Target, a DUF2236 domain-containing protein from Actinomycetota: MEHVATAHELTHATIRPWRDPVVDGRGHDPRSVYAERYWLSVIGPTATLIMRRFADEFDHAPDGFVIDLAHTATTMGLSYTKGQHSPFGKALHRCVMFGLAQPTPDGFTVRRILPNVAQRHLSRLPDDVQQSHYDWARRTIRLDRRQIEQQLIRLGVTPGAAARASEAAALAL

Starting minibinder: SEEEEAQAQAKEDMDAIVKALAPFFDDLHRAVLQKLREKYADGPADNMGDLVFDLLVLVEELEER

This is the structural model for those sequences.
């Protein structure tokens, strides 16, 4: 049964939204500066473009749509002569490998909103890109000195160290 | 001197903070903790604030999963 589905490579794929309330509320549009700076480095230019194209199409078809795989590849300047082993197919697989899509029997479920790049992926990037991501992430923290102190104590830091560290953090704002 | 005492205290505090946080992380994130500690080791009193913010970023990522 499974080998029959594999032996008949798809000519069309149904692309459905991957709904994830946590990520959808906090994440990044594939067309955003965040995706260009950080996700591009992880999944490469072809997979990034695929995610951007799907985001565009989801604007018109929020519940999903069907693509012609060979035609879609051609519109991106890519061949599809080897099916899933072609450049376009390999890029779709990278989206799956990095948790941006999941395979289904007739296509994929695909994230409309991307999560933050996980630390396991960030750690493999050049140091300047990693630093850029920390700088971006720091700007999203909305804690005052007392909240920082309490968070450190909650995590097991001694009260003295937490007080000094939170004061240093407040001065750095 | 006063400056030497401040740097010594900050180094001690950095080490204590990293030690306190390490049990909450897996091996990958513990390696990141050590990398951050090394990044800020030269001049710990001047760099404590940056360390704290970077650590809070890591903690937030862990708690959101």
């Amino acid at each position: 049964m499974e080998h029959v589905a594999t032996a008949h490579e798809l000519t069309h794929a149904t692309i459905r939204p991957w709904r994830d309330p946590v990520v959808d509320g906090r994440g990044h549009d594939p067309r955003s500066v965040y995706a260009e700076r950080y996700w591009l480095s992880v999944i490469g230019p072809t997979a990034t473009l695929i995610m951007r194209r799907f985001a565009d199409e989801f604007d018109h078809a929020p519940d999903g749509f069907v693509i012609d795989l060979a035609h879609t590849a051609t519109t991106m300047g890519l061949s599809y002569t080897k099916g899933q082993h072609s450049p376009f197919g390999k890029a779709l697989h990278r989206c799956v490998m990095f948790g941006l899509a999941q395979p289904t029997p007739d296509g994929f479920t695909v994230r409309r909103i991307l999560p933050n790049v996980a630390q396991r992926h960030l750690s493999r990037l050049p140091d300047d890109v990693q630093q850029s991501h920390y700088d971006w992430a720091r700007r999203t923290i909305r804690l005052d000195r007392r909240q920082i102190e309490q968070q450190l104590i909650r995590l097991g830091v001694t009260p003295g160290a937490a007080a000094r560290a939170s004061e240093a953090a407040a001065l750095a704002l | 001197s006063e400056e030497e005492e401040a740097q010594a205290q900050a180094k001690e505090d950095m080490d204590a903070i990293v030690k306190a946080l390490a049990p909450f992380f897996d091996d990958l994130h513990r390696a990141v903790l050590q990398k951050l500690r090394e990044k800020y080791a030269d001049g710990p009193a001047d760099n404590m604030g940056d360390l704290v913010f970077d650590l809070l970023v890591l903690v937030e990522e862990l708690e959101e999963r």

Every structure and every effect on binding described here came from computation, not from experiment.

## Mutant 1: F53->L

F53, on binder helix 3, lay against target R138, I141, I148, A169 and L173. Carrying F53->L, the design was predicted to bind far more strongly than the starting sequence, and it became the template for further mutations. Leucine traded target I148 for A172 and kept the other partners, while binder L28 gained target Q119. The smaller side chain may have fitted this largely nonpolar patch better than a rigid ring.

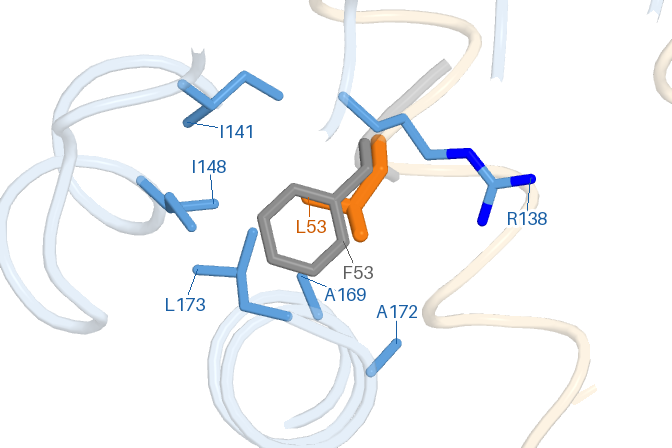
F53->L, with the old side chain in gray, the new one in orange, and target R138, I141, I148, A169, A172 and L173 in blue. Dashes in these pictures mark polar contacts in a single prediction; a bond that most other predictions lack is treated as absent in the text.

## Mutant 2: D13->Q

D13, on binder helix 1, touched target A161 and formed a salt bridge with R164. By the model's reckoning, the D13->Q mutant was a much weaker binder than the template. The complex could not be modelled reliably, so glutamine's contacts were unknown. Removing the charge that paired with the arginine was a plausible cause.

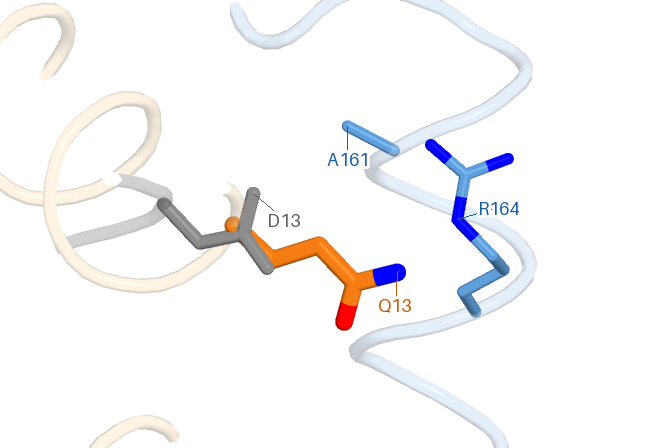
D13->Q beside target A161 and R164.

## Mutant 3: D54->V

Binder D54, on helix 3, rested on target Y134 and paired with the charge of R138. It seemed that D54->V left predicted affinity far lower. Valine found no lasting partner, and binder V57 and L58 lost target Y134 and Q119, respectively. The missing salt bridge probably loosened this stretch of helix.

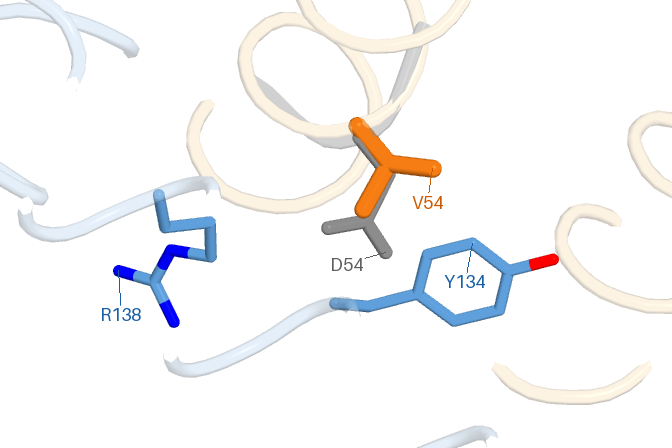
D54->V with target Y134 and R138.

## Mutant 4: D13->W

Tryptophan replaced binder D13, the helix 1 partner of target A161 and R164. Our calculations indicated that D13->W strongly disfavored complex formation. As with glutamine, no dependable binding arrangement emerged. That two such different neutral residues fared alike suggested a need for the negative charge, though both were also larger than aspartate.

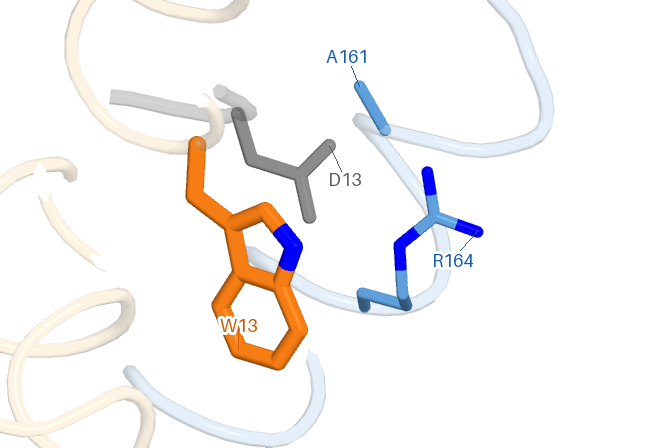
D13->W laid onto the template's pose, near target A161 and R164.

## Mutant 5: E61->Y

E61, on binder helix 3, contacted target A118 and Q119 and hydrogen-bonded to the Q119 backbone. The computed effect of E61->Y was highly unfavorable for binding. Tyrosine instead met target N116, H133 and A137, hydrogen-bonding to N116. Binder D13 and H29 gained contacts, but L28 and V32 lost theirs around target Q119. The new interactions apparently could not replace the backbone bond and the packing around it.

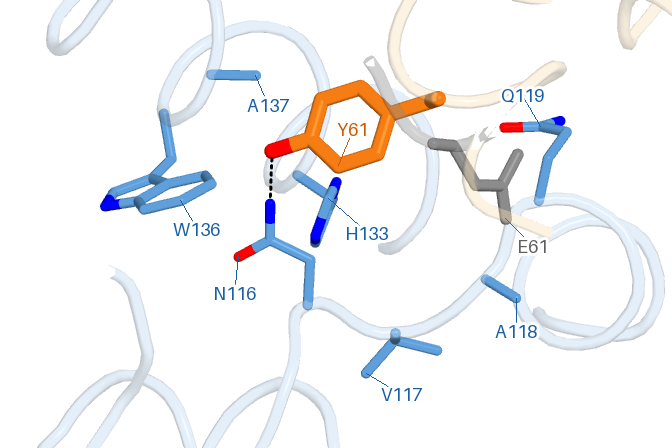
E61->Y among target residues including N116, A118, Q119, H133 and A137.

## Mutant 6: E63->D

Near the end of helix 3, binder E63 formed a salt bridge with target R154. With E63->D, the binder was expected to be far weaker than the template. Aspartate held no consistent contact, and binder L28 and V32 came away from the region of target Q119. The shorter acid probably could not reach the arginine, although the wider losses may have mattered as much.

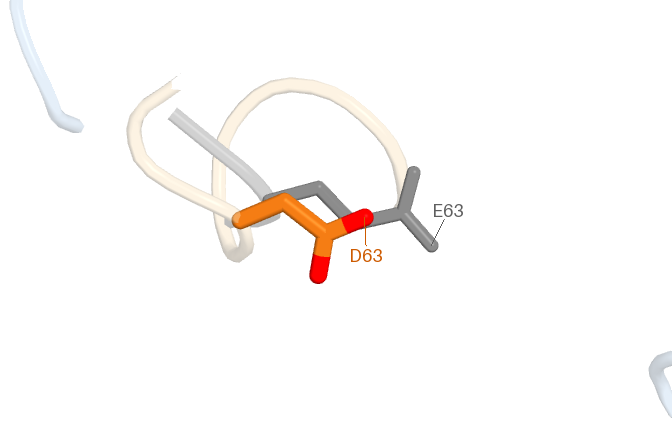
E63->D, with the earlier binder laid onto the new pose.

## Mutant 7: L58->S

Binder L58, on helix 3, leaned on target Q119. The model rated the L58->S mutant a much weaker binder than the template. Serine only grazed target Q119 and Y134, and binder L28, V57 and E61 also lost packing. A small polar residue with less helical preference likely gave its neighbors poorer support.

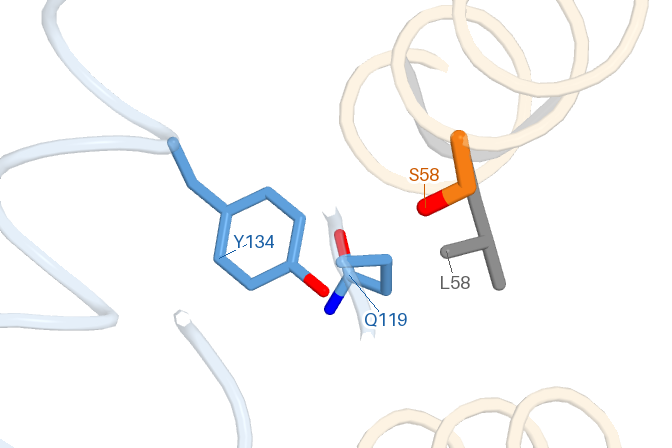
L58->S near target Q119 and Y134.

## Mutant 8: A20->I

A20, on binder helix 1, sat against target V157. A20->I appeared to leave computed affinity much lower. Isoleucine touched both target G156 and V157, but binder L28 and V32 lost target Q119, and binder K35 lost its bridge to target D127. Extra bulk against this target loop may have shifted the binder and displaced helix 2.

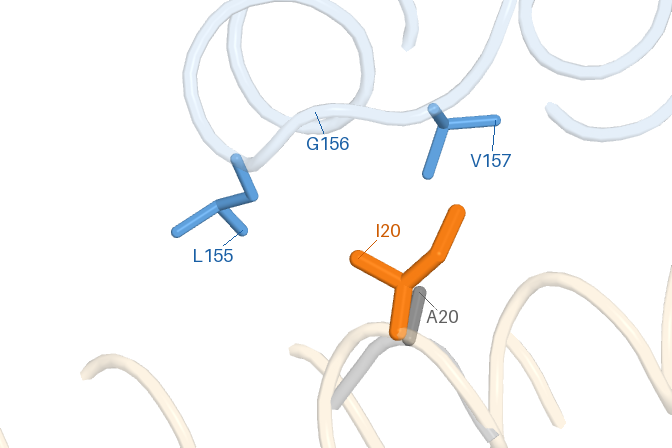
A20->I by target L155, G156 and V157, with the earlier binder laid onto the new pose.

## Mutant 9: H29->M

H29, on binder helix 2, lay against target Q119. According to our calculations, H29->M heavily disfavored complex formation. Methionine met the same residue and nothing changed elsewhere, so the contacts did not explain the result.

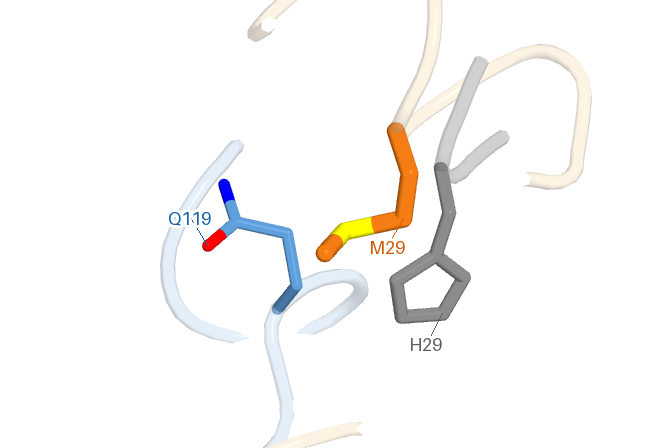
H29->M next to target Q119.

## Mutant 10: G49->V

Binder G49, on helix 3, just brushed target A168, A169 and A172. For G49->V, the predicted effect on binding was very unfavorable. The binder could no longer be placed with confidence. Glycine probably let the helix approach these alanines closely, leaving no room for a branched side chain.

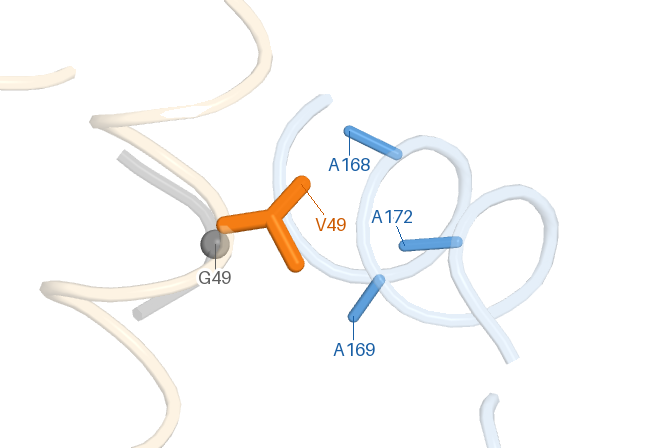
G49->V facing target A168, A169 and A172.

## Mutant 11: L56->D

L56, on binder helix 3, made a hydrophobic contact with target I148. Bearing L56->D, the binder was predicted to be far weaker than the template. No trustworthy model of the complex resulted. Burying a carboxylate against a nonpolar surface presumably cost hydration and returned little.

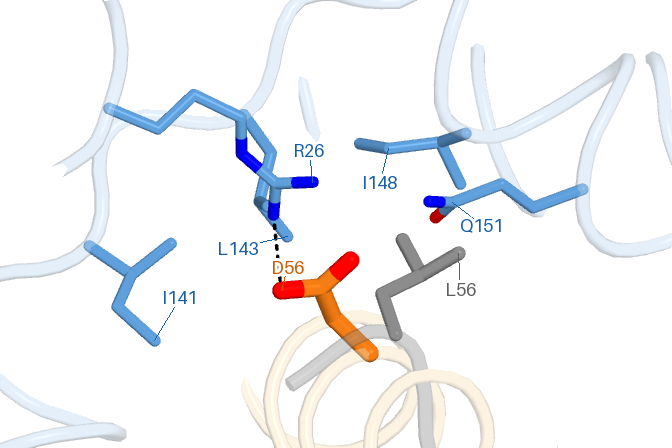
L56->D with target R26, I141, L143, I148 and Q151.

## Mutant 12: V32->A

Binder V32, on helix 2, rested against target Q119. By the model's estimate, the V32->A mutant was a stronger binder than the template, and it became the new template, retaining F53->L. Alanine only skimmed target Q119 and Y134, while binder L58 lost target Q119 and binder E63 lost its bridge to target R154. These losses did not account for the gain, which may have reflected alanine's greater helical preference or reduced crowding.

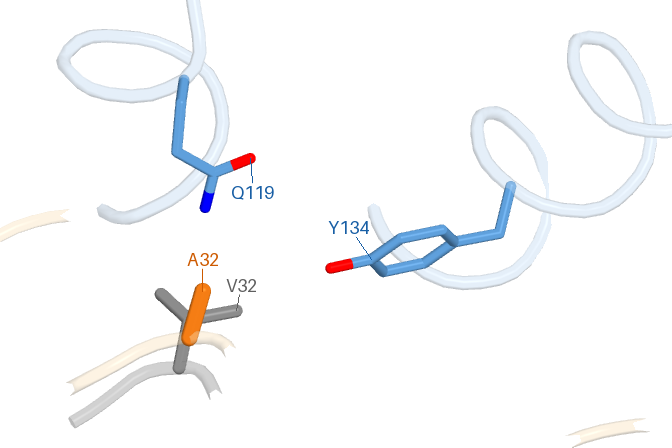
V32->A beside target Q119 and Y134.

## Mutant 13: K35->H

K35, on binder helix 2, formed a salt bridge with target D127. K35->H seemed to leave modelled affinity far lower. Histidine kept no stable contact, and binder Y40 and the D50 backbone lost hydrogen bonds to target R138. Shorter and mostly uncharged, histidine was probably a poor partner for the aspartate.

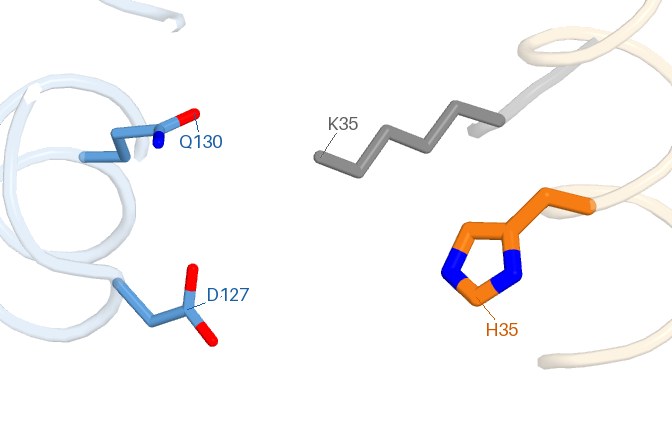
K35->H near target D127 and Q130.

## Mutant 14: E63->P

In this template, binder E63 made only glancing contact with target Q151. The calculations indicated that E63->P disfavored complex formation. Proline had no regular partner, binder Y40 lost its hydrogen bond to target R138, and binder L58 lost target Y134. With little direct contact at stake, distortion of the end of helix 3 was the likelier cause.

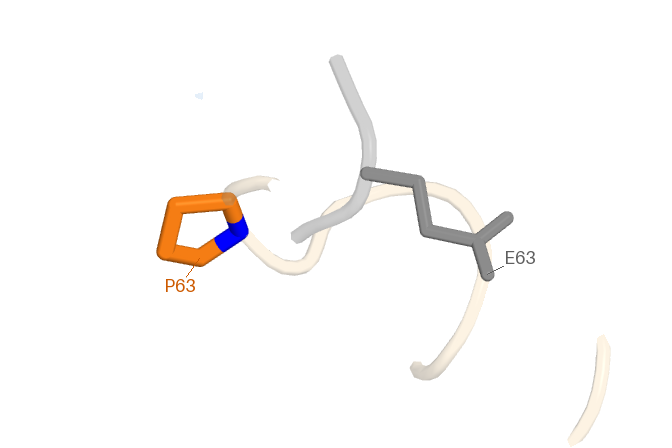
E63->P, with the earlier binder superimposed on the new pose.

## Mutant 15: L28->E

Binder L28, on helix 2, contacted target Q119 and R120. The computed effect of L28->E was roughly neutral for binding, and the template kept leucine. Glutamate held both contacts and added a hydrogen bond to the target R120 backbone, while binder E63 regained its bridge to target R154. The cost of desolvating the acid may have offset these additions.

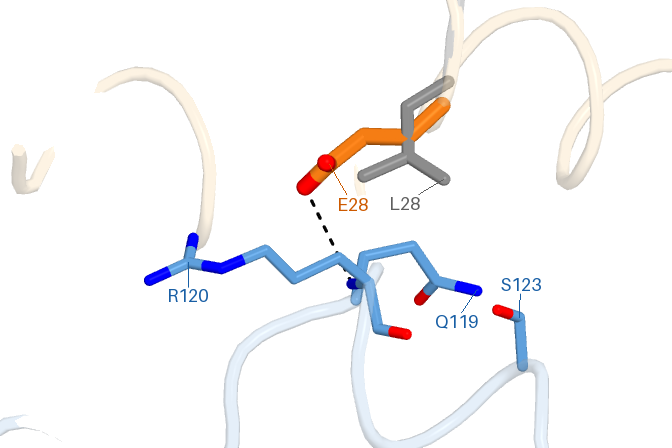
L28->E with target Q119, R120 and S123.

## Mutant 16: I17->Y

I17, on binder helix 1, nestled against target V157. Carrying I17->Y, the binder was expected to be much weaker than the template. Tyrosine kept that contact, reached target A161 and A165, and hydrogen-bonded to the A161 backbone. Binder E60 and E63 gained salt bridges, but L28, Y40 and M48 lost their respective contacts with target Q119, R138 and A165. The large ring may have wedged the binder into a poorer fit.

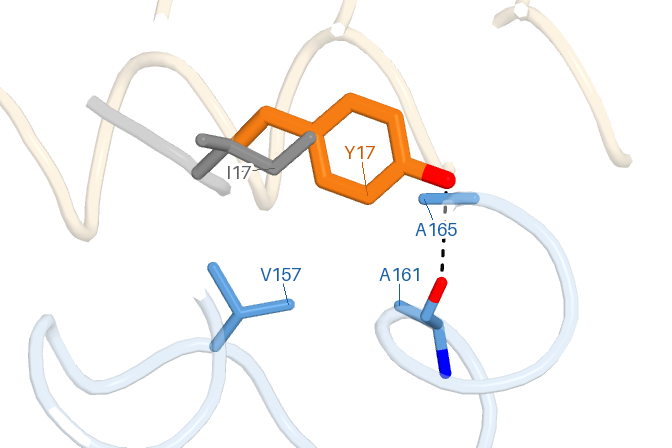
I17->Y against target V157, A161 and A165.

## Mutant 17: A20->P

Binder A20 lay against the target loop at G156 and V157. It appeared that A20->P left predicted affinity far lower. Proline touched the same residues and the binder's E63 bridge returned, but binder F24, K39 and Y40 lost target L155, Q131 and R138, respectively. Lacking a backbone hydrogen-bond donor, proline probably bent helix 1.

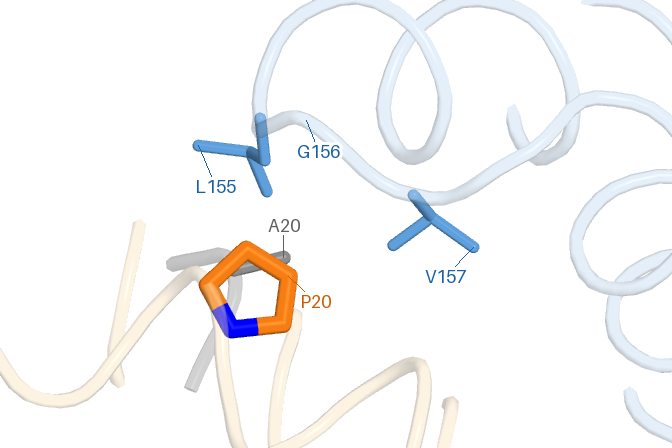
A20->P beside target L155, G156 and V157.

## Mutant 18: D54->V

D54->V recurred, now in the template containing A32, where binder D54 still met target Y134 and bridged to R138. Our calculations suggested that the mutation disfavored complex formation. Valine kept target Y134 this time, but the salt bridge disappeared, as did hydrogen bonds from binder Y40 and D50 to the same arginine. New contacts by binder Y40, V52 and V57 apparently could not make up for that polar network.

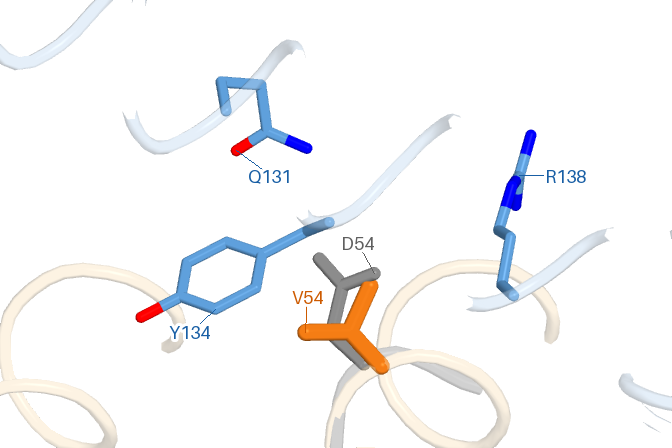
D54->V with target Q131, Y134 and R138.

## Mutant 19: E61->D

Binder E61, on helix 3, hydrogen-bonded to the backbone of target Q119. The predicted effect of E61->D was favorable for binding, and the mutation joined the template. Aspartate kept the bond and also lay against that glutamine. Binder L56, L58 and E63 engaged target I141, Q119 and R154, respectively, although binder K39 lost its hydrogen bond to target Q131. The shorter acid may have let helix 3 settle closer.

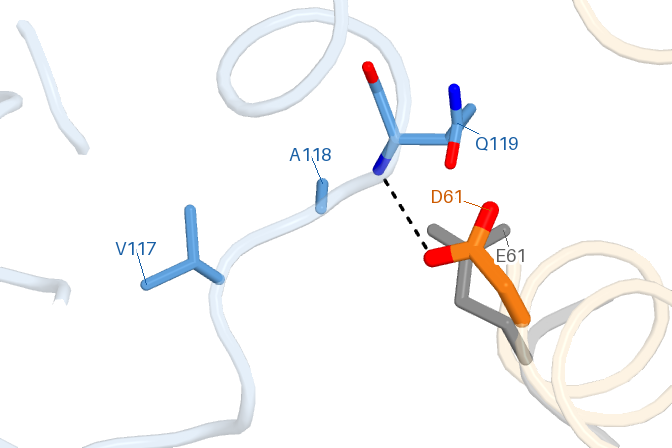
E61->D by target V117, A118 and Q119.

## The resulting design

The best design combined F53->L, V32->A and E61->D, and was predicted to bind far more strongly than the starting minibinder.

Its sequence: SEEEEAQAQAKEDMDAIVKALAPFFDDLHRAALQKLREKYADGPADNMGDLVLDLLVLVEDLEER

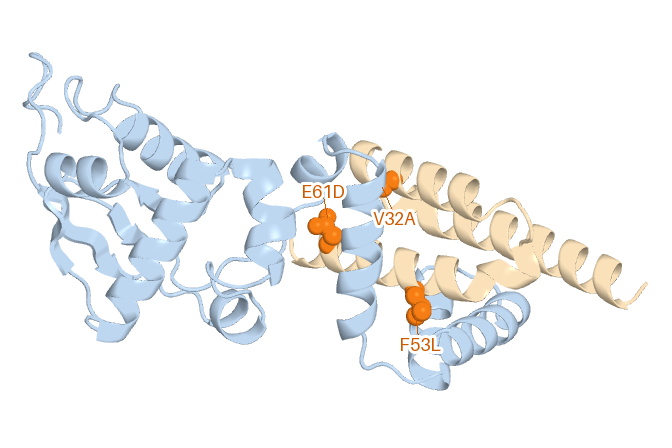
The whole final complex, with the target in pale blue, the binder in pale orange and the side chains that differ from the start as orange spheres.

## What the predictions favored

The predictions favored a nonpolar face on binder helix 3, with L53 and L56 against the target patch formed by I141, I148, A169 and L173, and L58 beside target Q119. They preferred small residues at binder G49, A20 and A32, and isoleucine over tyrosine at position 17.

Around this core, they favored complementary charges: binder D13, K35 and D54 opposite target R164, D127 and R138. Acid length depended on the site, with aspartate preferred at binder position 61, against the target Q119 backbone, and glutamate at binder position 63. Binder position 28 tolerated glutamate, whereas H29 outperformed methionine for no evident reason.

The changes to avoid, on these predictions, were removing those paired charges, adding bulk at close approaches, making binder L56 or L58 polar, and putting proline in a helix.